Antibody side chains at a BON domain interface

The target is a BON domain-containing protein from Chitinophagaceae, and the sequence used may be just one domain of it. The binder is an antibody Fv.

Target sequence: MAKLDEKDAARLRAHEDQKIEQEINRKLSAVMAWDTSDIQITIHDGTVLLEGTVADTKAAEQTVLVVFTVRGVRKIENKIRIRRERMASTVSRSDSDFTSMSDEDQEKDKDE

Starting design: VH: QVQLQESGPGLVKPSETLSLTCTVSGYSNSGVYLYNWIRQPFGKGLEWMGYILAFGITQFNPSLKNRVTISRDTSKNQFSLKLSSVTAADTAVYYCARTSITSPENYWGQGTTVTVSS VL: DIQMTQSPSSLSASVGDRVTITCRASQDIYDNLNWYQQKPGKAPKLLIYYADELQSGVPSRFSGSGSGTDYTFTISSLQPEDIATYFCQQRSPDSVTFGGGTKLEIK

Predicted structure:
Amino acid sequence: MAKLDEKDAARLRAHEDQKIEQEINRKLSAVMAWDTSDIQITIHDGTVLLEGTVADTKAAEQTVLVVFTVRGVRKIENKIRIRRERMASTVSRSDSDFTSMSDEDQEKDKDE
Amino acid sequence: QVQLQESGPGLVKPSETLSLTCTVSGYSNSGVYLYNWIRQPFGKGLEWMGYILAFGITQFNPSLKNRVTISRDTSKNQFSLKLSSVTAADTAVYYCARTSITSPENYWGQGTTVTVSS
Amino acid sequence: DIQMTQSPSSLSASVGDRVTITCRASQDIYDNLNWYQQKPGKAPKLLIYYADELQSGVPSRFSGSGSGTDYTFTISSLQPEDIATYFCQQRSPDSVTFGGGTKLEIK
């Protein structure tokens, strides 16, 4: 049982990866609040690698949270990049509450 | 670098609501965090009570579900626990903890003892 | 709801001994299993995450293994400072469950 079950377990794990990927894609395609169309997912043995781009840090964090809710996920590697460096933000932004990319500069853009 | 500190009353009367606050201070890397409450009766095991995620999503221990509320005030870097209708069985050390979904970050407060007594 | 059964509940061993503690989950937890060390009067300290990954700063004599529902924590050569209670902990999206703990003593 042990050795044959180990090979069968590996095949079941690969099958589980396909189910996890399908569920992640289903949940991300249902997202309305941010653009998920450039998210790329690679899964191996329950480890989910997230790549691609989103508009801002909040969208990246929300994408990680969506993946976290999928059963069977063991580990999440977040390599999503922010395509809008721009927050960029110009000195002409009317949002006078613009937080600087100061010397500790972590907003941040959250410039929120 | 990150520090968590529990605060609140150490003595609560039966049938009342236990209320604790955890203050998170120090430098934080960006990340996706879980803000947990865990308790431990003296000489006994650890019991997870629940957590709150970013954006207000919560999960609670089913055995405590109808008595526990967890909330977060991001402007004060705080999150709070309320446990209603307490009895002597709720006497324990209460810990707050911040954990991460994508990294091994695991920070705990020192714990605060709450005694439920007439 | 996921239950964690940890054994033994207490263990006495000599310095230099290999110590093994086990946890069994009531269902597959996909390696989302942590091991904690707790010394009296202190908060738990994370030693092992994702079943077998050693936390930064933790001595290499500590290790974890297992998958599915069966997980093992090992101290390869027990040291006097390892006196503590050890807990396993599963984390799923909707729950966190600790094992009952193993009190480890030096005889």
């Amino acid at each position: 049982m042990a050795k044959l079950d180990e090979k069968d377990a590996a095949r079941l794990r690969a099958h589980e990866d396909q189910k996890i990927e399908q569920e992640i894609n289903r949940k991300l395609s249902a997202v309305m609040a941010w653009d998920t169309s450039d998210i790329q997912i690679t899964i191996h043995d329950g480890t989910v690698l997230l790549e691609g781009t989103v508009a801002d840090t909040k969208a990246a964090e929300q994408t990680v949270l969506v993946v976290f809710t999928v059963r069977g996920v063991r580990k999440i590697e977040n390599k999503i990049r922010i395509r809008r460096e721009r927050m960029a933000s110009t000195v002409s932004r009317s949002d006078s509450d613009f937080t600087s990319m100061s010397d500790e500069d972590q907003e941040k853009d959250k410039d929120e | 670098q990150v520090q968590l500190q529990e605060s609140g009353p150490g003595l609560v009367k039966p049938s009342e609501t236990l209320s604790l606050t955890c203050t998170v201070s120090g430098y934080s890397n960006s990340g996706v965090y879980l803000y947990n409450w865990i308790r431990q009766p003296f000489g006994k095991g650890l019991e997870w009570m629940g957590y709150i995620l970013a954006f207000g999503i919560t999960q609670f221990n089913p055995s405590l579900k109808n008595r526990v509320t967890i909330s977060r005030d991001t402007s004060k870097n705080q999150f709070s626990l309320k446990l209603s209708s307490v009895t002597a069985a709720d006497t324990a050390v209460y810990y707050c903890a911040r954990t991460s979904i994508t990294s091994p970050e695991n920070y705990w407060g020192q714990g605060t003892t709450v005694t439920v007594s007439s | 709801d996921i239950q964690m059964t940890q054994s033994p509940s207490s263990l006495s061993a000599s310095v230099g001994d290999r110590v093994t503690i086990t946890c069994r989950a009531s269902q597959d937890i996909y390696d989302n299993l942590n091991w904690y060390q707790q010394k009296p009067g202190k908060a738990p300290k994370l030693l092992i995450y994702y079943a077998d990954e050693l936390q930064s700063g933790v001595p290499s004599r500590f290790s974890g293994s297992g998958s599915g529902t069966d997980y093992t924590f090992t101290i390869s050569s027990l040291q006097p400072e390892d006196i503590a209670t050890y807990f396993c902990q599963q984390r799923s999206p909707d729950s966190v469950t600790f094992g009952g703990g193993t009190k480890l003593e030096i005889k």

Everything said here about structures and binding outcomes is computed rather than measured. Heavy-chain residues carry the prefix H:, light-chain residues carry L:, and unprefixed residues belong to the target. Numbering runs sequentially along each chain rather than by an antibody scheme.

The starting design sits across a target helix and the loop and strand that follow it. H:L34, H:L53, H:I101, L:R91 and L:P93 gather around F68 on the helix, while H:V32 rests on E61 and V64, and H:F55 on K58 and Q62. Beyond the helix, L:N32 hydrogen-bonds to the V73 backbone, L:Y50 lies against R74 and K75, and H:T102 meets I76. Salt bridges join L:D31 to R74 and L:D94 to R71. Each trial is compared with the parent sequence, meaning the best design so far.

Trial 1 introduces H:A54P + L:R91M, which is predicted to leave binding intact. In CDR-H2, proline settles against L65, which alanine only grazes. In CDR-L3, methionine loses most of arginine's contact with F68. The gain and loss may cancel, and the parent sequence stays.

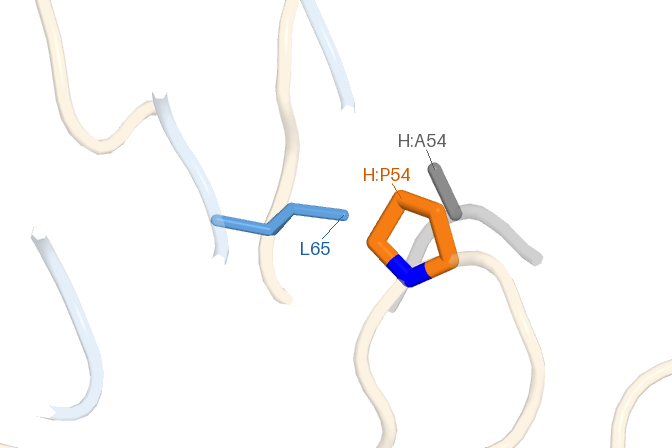
H:A54P beside L65, with the old side chain gray, the new one orange and target residues blue. Each close-up shows one of several predicted models, with close polar atoms joined by dashes; the discussion ignores those that don't recur across predictions.

In trial 2, predicted binding with H:Y51E + L:R91K worsens sharply. The variant has no reliable pose, so its contacts cannot be read. H:Y51 in CDR-H2 normally brushes F68, and L:R91 lies against it. A new carboxylate near that nonpolar ring could be costly, as could losing arginine's flat guanidinium group. Neither replacement is kept.

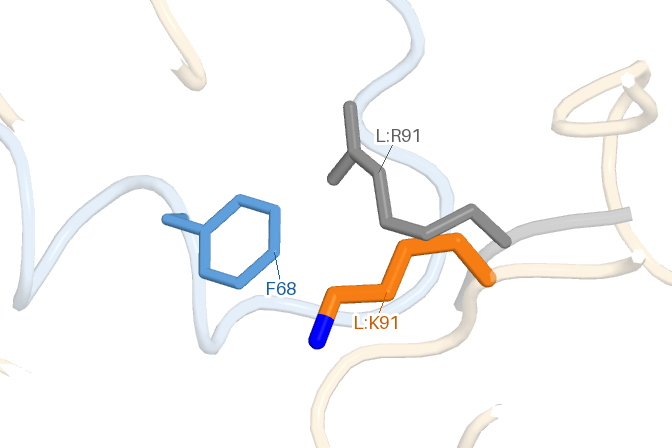
L:R91K near F68.

In trial 3, with H:F55A + L:R91E present, the binder's hold is expected to loosen. Alanine in CDR-H2 keeps the K58 contact and forms a backbone hydrogen bond to E61, but loses Q62. L:E91 still lies on F68, with the opposite charge. The binder shifts, bringing H:I57 onto Q62 and H:I101 onto L65, which apparently fails to make up for the lost ring or the reversed charge. The pair is dropped.

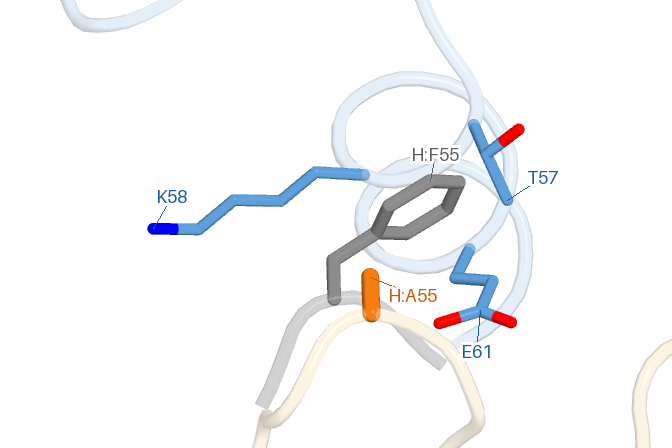
H:F55A near T57, K58 and E61, with the old binder laid onto the new pose.

In trial 4, modelled binding after H:P104S + L:N32R improves. Neither residue at H:104, in CDR-H3, touches the target steadily. In CDR-L1, asparagine bonds only to the V73 backbone, whereas arginine also reaches the backbone of F68 and V70 and rests against F68. A long hydrogen-bond donor plausibly suits the exposed carbonyls where a helix ends. As the pose adjusts, L:Y30 gains a hydrogen bond to R71, and H:F55 trades Q62 for T57. This variant becomes the parent sequence.

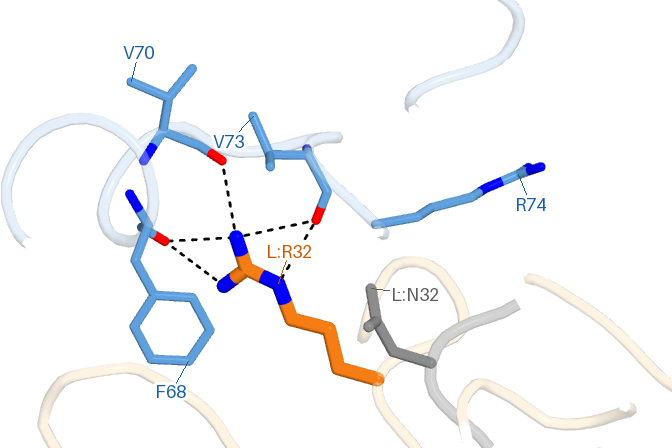
L:N32R with F68, V70, V73 and R74.

Trial 5 introduces H:S30P + L:P93Y, which is predicted to raise binding. H:30, in CDR-H1, gives up a marginal contact with D103. In CDR-L3, tyrosine keeps proline's contacts with F68 and T69 and extends to L65. Broader cover of this largely nonpolar helix face is the likelier explanation, though the replacements are not tested apart. Both enter the parent sequence.

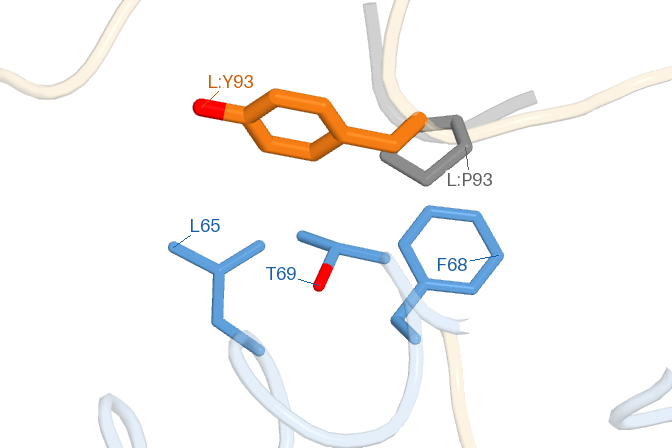
L:P93Y with L65, F68 and T69.

In trial 6, computed binding with L:E53Y + L:Y93A worsens. The parent's L:E53, in CDR-L2, forms a salt bridge with K75, which the neutral tyrosine hardly reaches. Alanine at L:93 still meets F68 and T69 but falls short of L65. Either loss could account for the result, and the parent sequence stands.

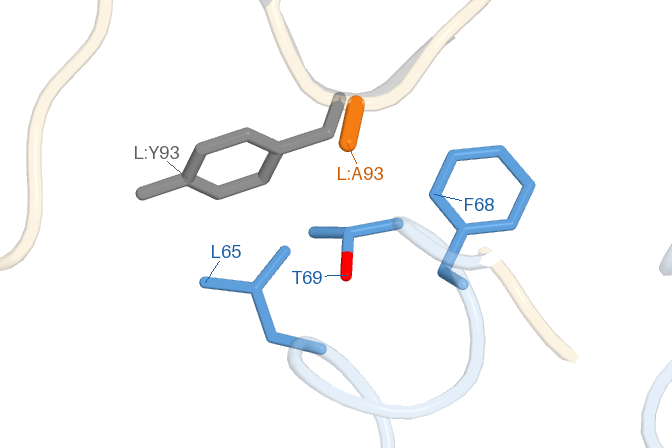
L:Y93A near L65, F68 and T69, with the old binder laid onto the new pose.

In trial 7, with L:R32N + L:Y93S, the modelled hold loosens. Asparagine keeps the V73 backbone bond and leans on R74, but lacks arginine's hydrogen bond and packing at F68. Serine, like alanine, misses L65. In the shifted pose, H:F55 takes over from H:I57 on L65 and L:R91 moves onto F68, seemingly without making up for the shorter side chains. The variant is discarded.

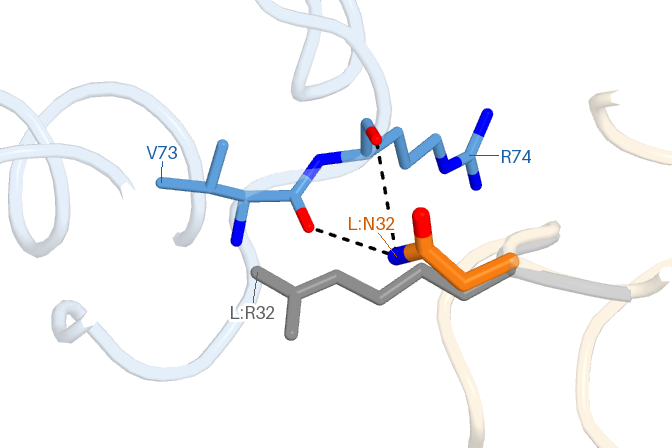
L:R32N near V73 and R74, with the old binder laid onto the new pose.

In trial 8, predicted binding after H:L34Y + L:Y30L deteriorates greatly, and no dependable pose emerges. In the parent, H:L34 of CDR-H1 lies at the edge of F68, where a tyrosine may not fit. L:Y30 of CDR-L1 covers R71 and G72 and hydrogen-bonds to R71, a bond leucine's side chain cannot make. Neither replacement is carried forward.

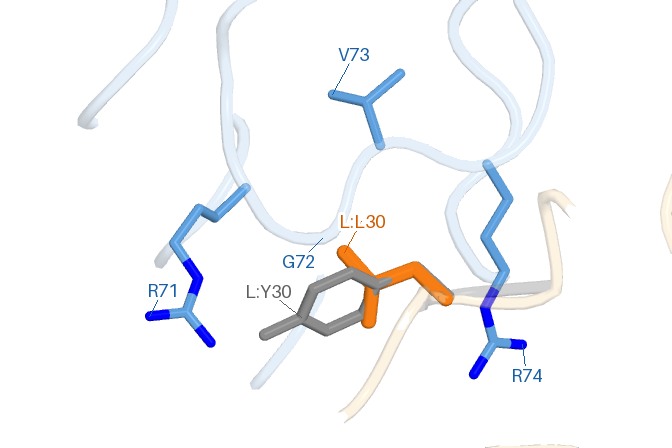
L:Y30L near R71, G72, V73 and R74, with the variant laid onto the parent's pose.

Trial 9 introduces H:L34Y + H:I101M, which is expected to lower binding severely. Again the pose is too uncertain to interpret. H:I101, in CDR-H3, normally fits against V64 and F68, and flexible methionine may fill that space less well than branched isoleucine. H:L34Y is shared with trial 8, which makes crowding beside F68 a reasonable suspicion, although it is never tested alone. The parent sequence is unchanged.

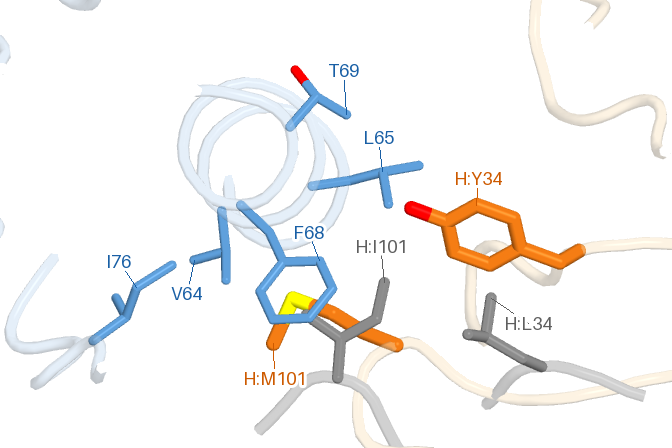
H:L34Y + H:I101M near V64, L65, F68, T69 and I76.

In trial 10, modelled binding with L:R32Q + L:Y93P worsens. Glutamine bonds to the R74 backbone, giving up arginine's links to F68 and V73. Proline retains F68 and T69 but loses L65, while L:R91 shifts onto F68. As in trial 7, shortening L:32 and L:93 together appears to cost reach along the helix, and the pair is set aside.

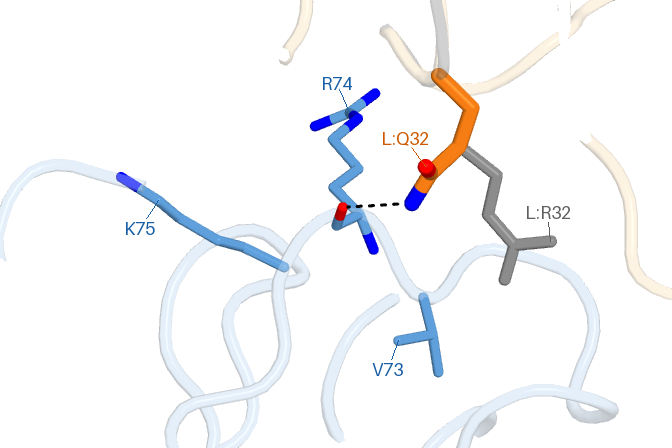
L:R32Q near V73, R74 and K75, with the old binder laid onto the new pose.

In trial 11, given L:Y50R + L:S92R, the hold is predicted to loosen. Arginine at L:50 in CDR-L2 still lies against K75, as tyrosine does, but sets one positive charge beside another. At L:92 in CDR-L3, a serine that skims F68 becomes an arginine close to R71. The L:E53 salt bridge to K75 and the L:Y93 contact with L65 both disappear. Repulsion from this basic stretch is a plausible cause, and the parent sequence is retained.

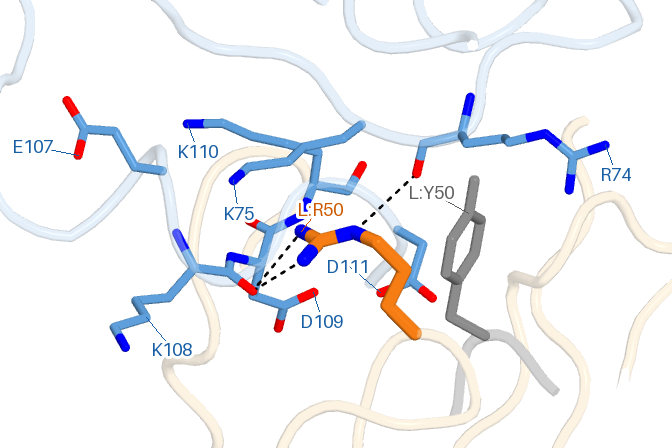
L:Y50R with R74, K75 and target residues E107 through D111.

In trial 12, computed binding after H:V32I + H:L53V remains comparable. Isoleucine in CDR-H1 meets E61 and V64 just as valine does, and valine in CDR-H2 keeps leucine's contact with L65. These positions seem to tolerate modest changes in aliphatic size. With no clear gain, the parent sequence stays.

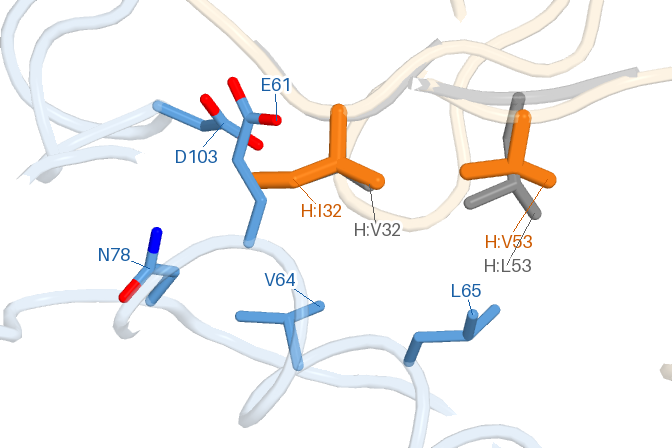
H:V32I + H:L53V near E61, V64 and L65, with the old binder laid onto the new pose.

Trial 13 introduces H:F55E + H:I101Y, which is predicted to lower binding drastically, leaving no trustworthy pose. H:F55 lies on K58 in the parent. Glutamate might pair with that lysine, but it removes a broad packing surface and adds an acid near E61. Tyrosine may be too bulky for isoleucine's place against V64 and F68. The causes cannot be separated, and both replacements are dropped.

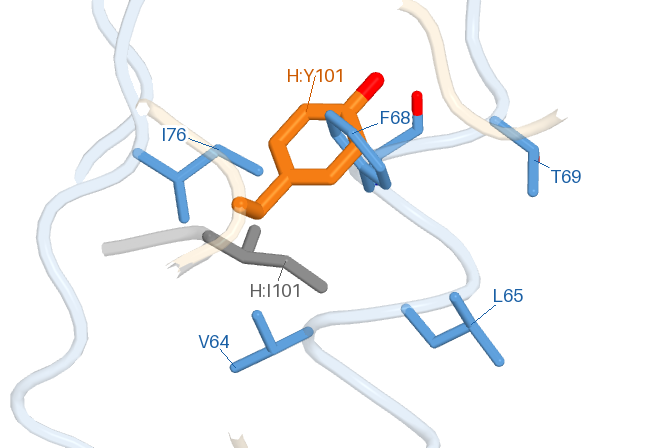
H:I101Y near V64, L65, F68, T69 and I76, with the variant laid onto the parent's pose.

In trial 14, predicted binding with H:S104P + H:E105D holds. Neither CDR-H3 position makes steady target contact before or after. Since proline returns at H:104 without evident cost, the gain in trial 4 probably comes from L:N32R. The parent sequence is kept.

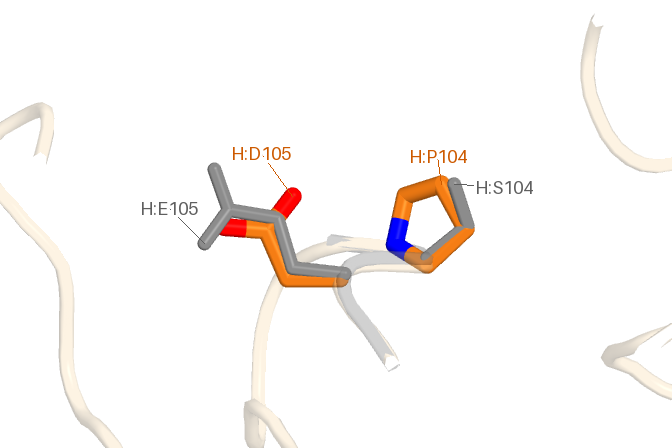
H:S104P + H:E105D, with the old binder laid onto the new pose and no target residue close enough to draw.

In trial 15, with L:S92R + L:Y93R present, the hold is expected to loosen greatly. L:92 loses its slight touch on F68 and finds no steady partner. Arginine at L:93 keeps T69 but leaves L65 and F68, and comes near the like charge of K27. L:D31 also stops packing against R74. Trading aromatic cover for positive charge likely suits this surface poorly, and the variant is discarded.

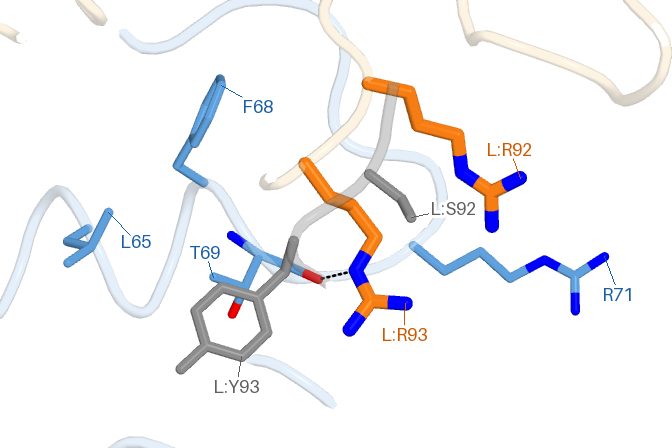
L:S92R + L:Y93R near L65, F68, T69 and R71.

In trial 16, modelled binding after H:P30H + L:D31G improves. Histidine just brushes E104, where proline has no steady contact. Glycine in CDR-L1 gives up aspartate's packing and salt bridge with R74, which does not itself explain a gain. The answer may lie in the shifted pose: H:L34 closes on F68, H:T102 reaches V64, and L:Y50 forms a backbone hydrogen bond to R74. These may outweigh the further losses of the H:I57 contact with L65 and the L:R32 bond to the F68 backbone. This variant becomes the parent sequence.

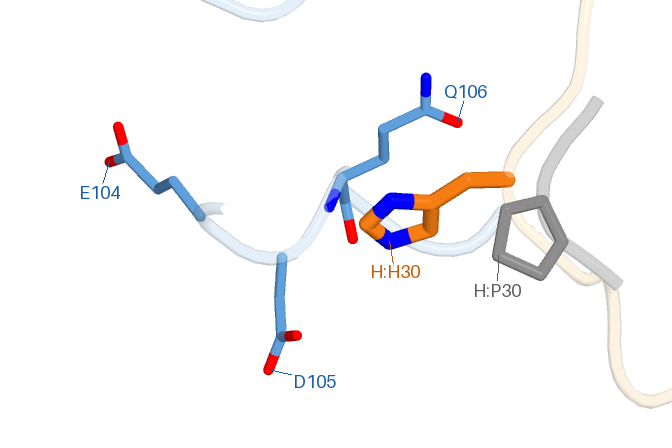
H:P30H near E104, D105 and Q106.

Trial 17 introduces H:T102V + L:G31K, which is predicted to lower binding. In CDR-H3, valine lacks threonine's hydroxyl, and it keeps I76 while exchanging V64 for N78. Lysine at L:31 lies against R74, which glycine scarcely touches, adding bulk and positive charge beside an arginine. L:R91 also loses F68. Either replacement could be displacing the binder, and neither is kept.

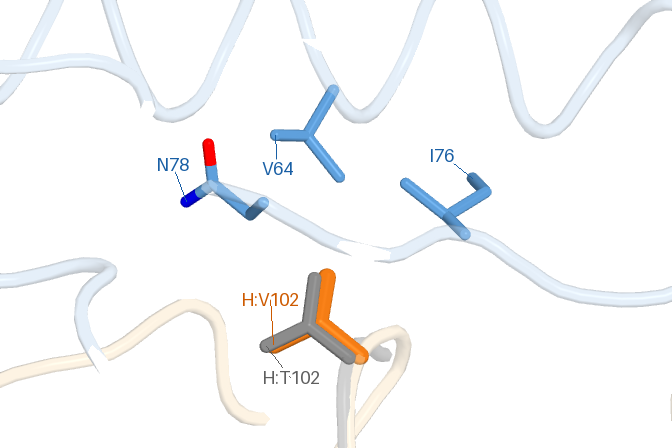
H:T102V near V64, I76 and N78, with the old binder laid onto the new pose.

The best design overall is the one from trial 16. It differs from the start by H:S30H + H:P104S + L:D31G + L:N32R + L:P93Y, and is predicted to bind far better, with a confidently modelled interface.

Final design: VH: QVQLQESGPGLVKPSETLSLTCTVSGYSNHGVYLYNWIRQPFGKGLEWMGYILAFGITQFNPSLKNRVTISRDTSKNQFSLKLSSVTAADTAVYYCARTSITSSENYWGQGTTVTVSS VL: DIQMTQSPSSLSASVGDRVTITCRASQDIYGRLNWYQQKPGKAPKLLIYYADELQSGVPSRFSGSGSGTDYTFTISSLQPEDIATYFCQQRSYDSVTFGGGTKLEIK

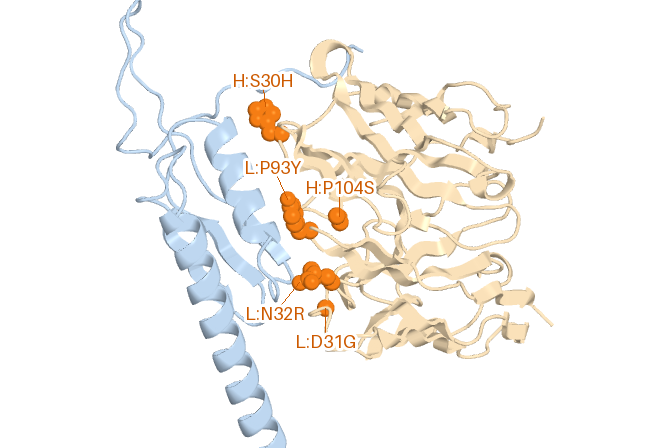
The whole final complex, with the target pale blue, the binder pale orange and side chains that differ from the start shown as orange spheres.

The predictions favor a binder that closely covers the helix face formed by V64, L65, F68 and T69. That means aliphatic side chains at H:32, H:34, H:53 and H:101, arginine lying against F68 at L:91, and tyrosine at L:93 reaching across to L65. Phenylalanine at H:55 covers K58, E61 and Q62, and threonine at H:102 spans V64 and I76. Along the basic loop and strand, they favor arginine at L:32 bonding to the V73 backbone, tyrosines at L:30 and L:50, and glutamate at L:53 paired with K75. Glycine serves at L:31, so the salt bridge to R74 appears dispensable.

Because the replacements come in pairs, the warnings are inferences. The predictions argue against tyrosine at H:34 or H:101, small residues at L:93, shorter amides at L:32, and loss of the rings at H:51 or H:55. They also disfavor new positive charge at L:31, L:50, L:92 or L:93, where the target already presents lysines and arginines.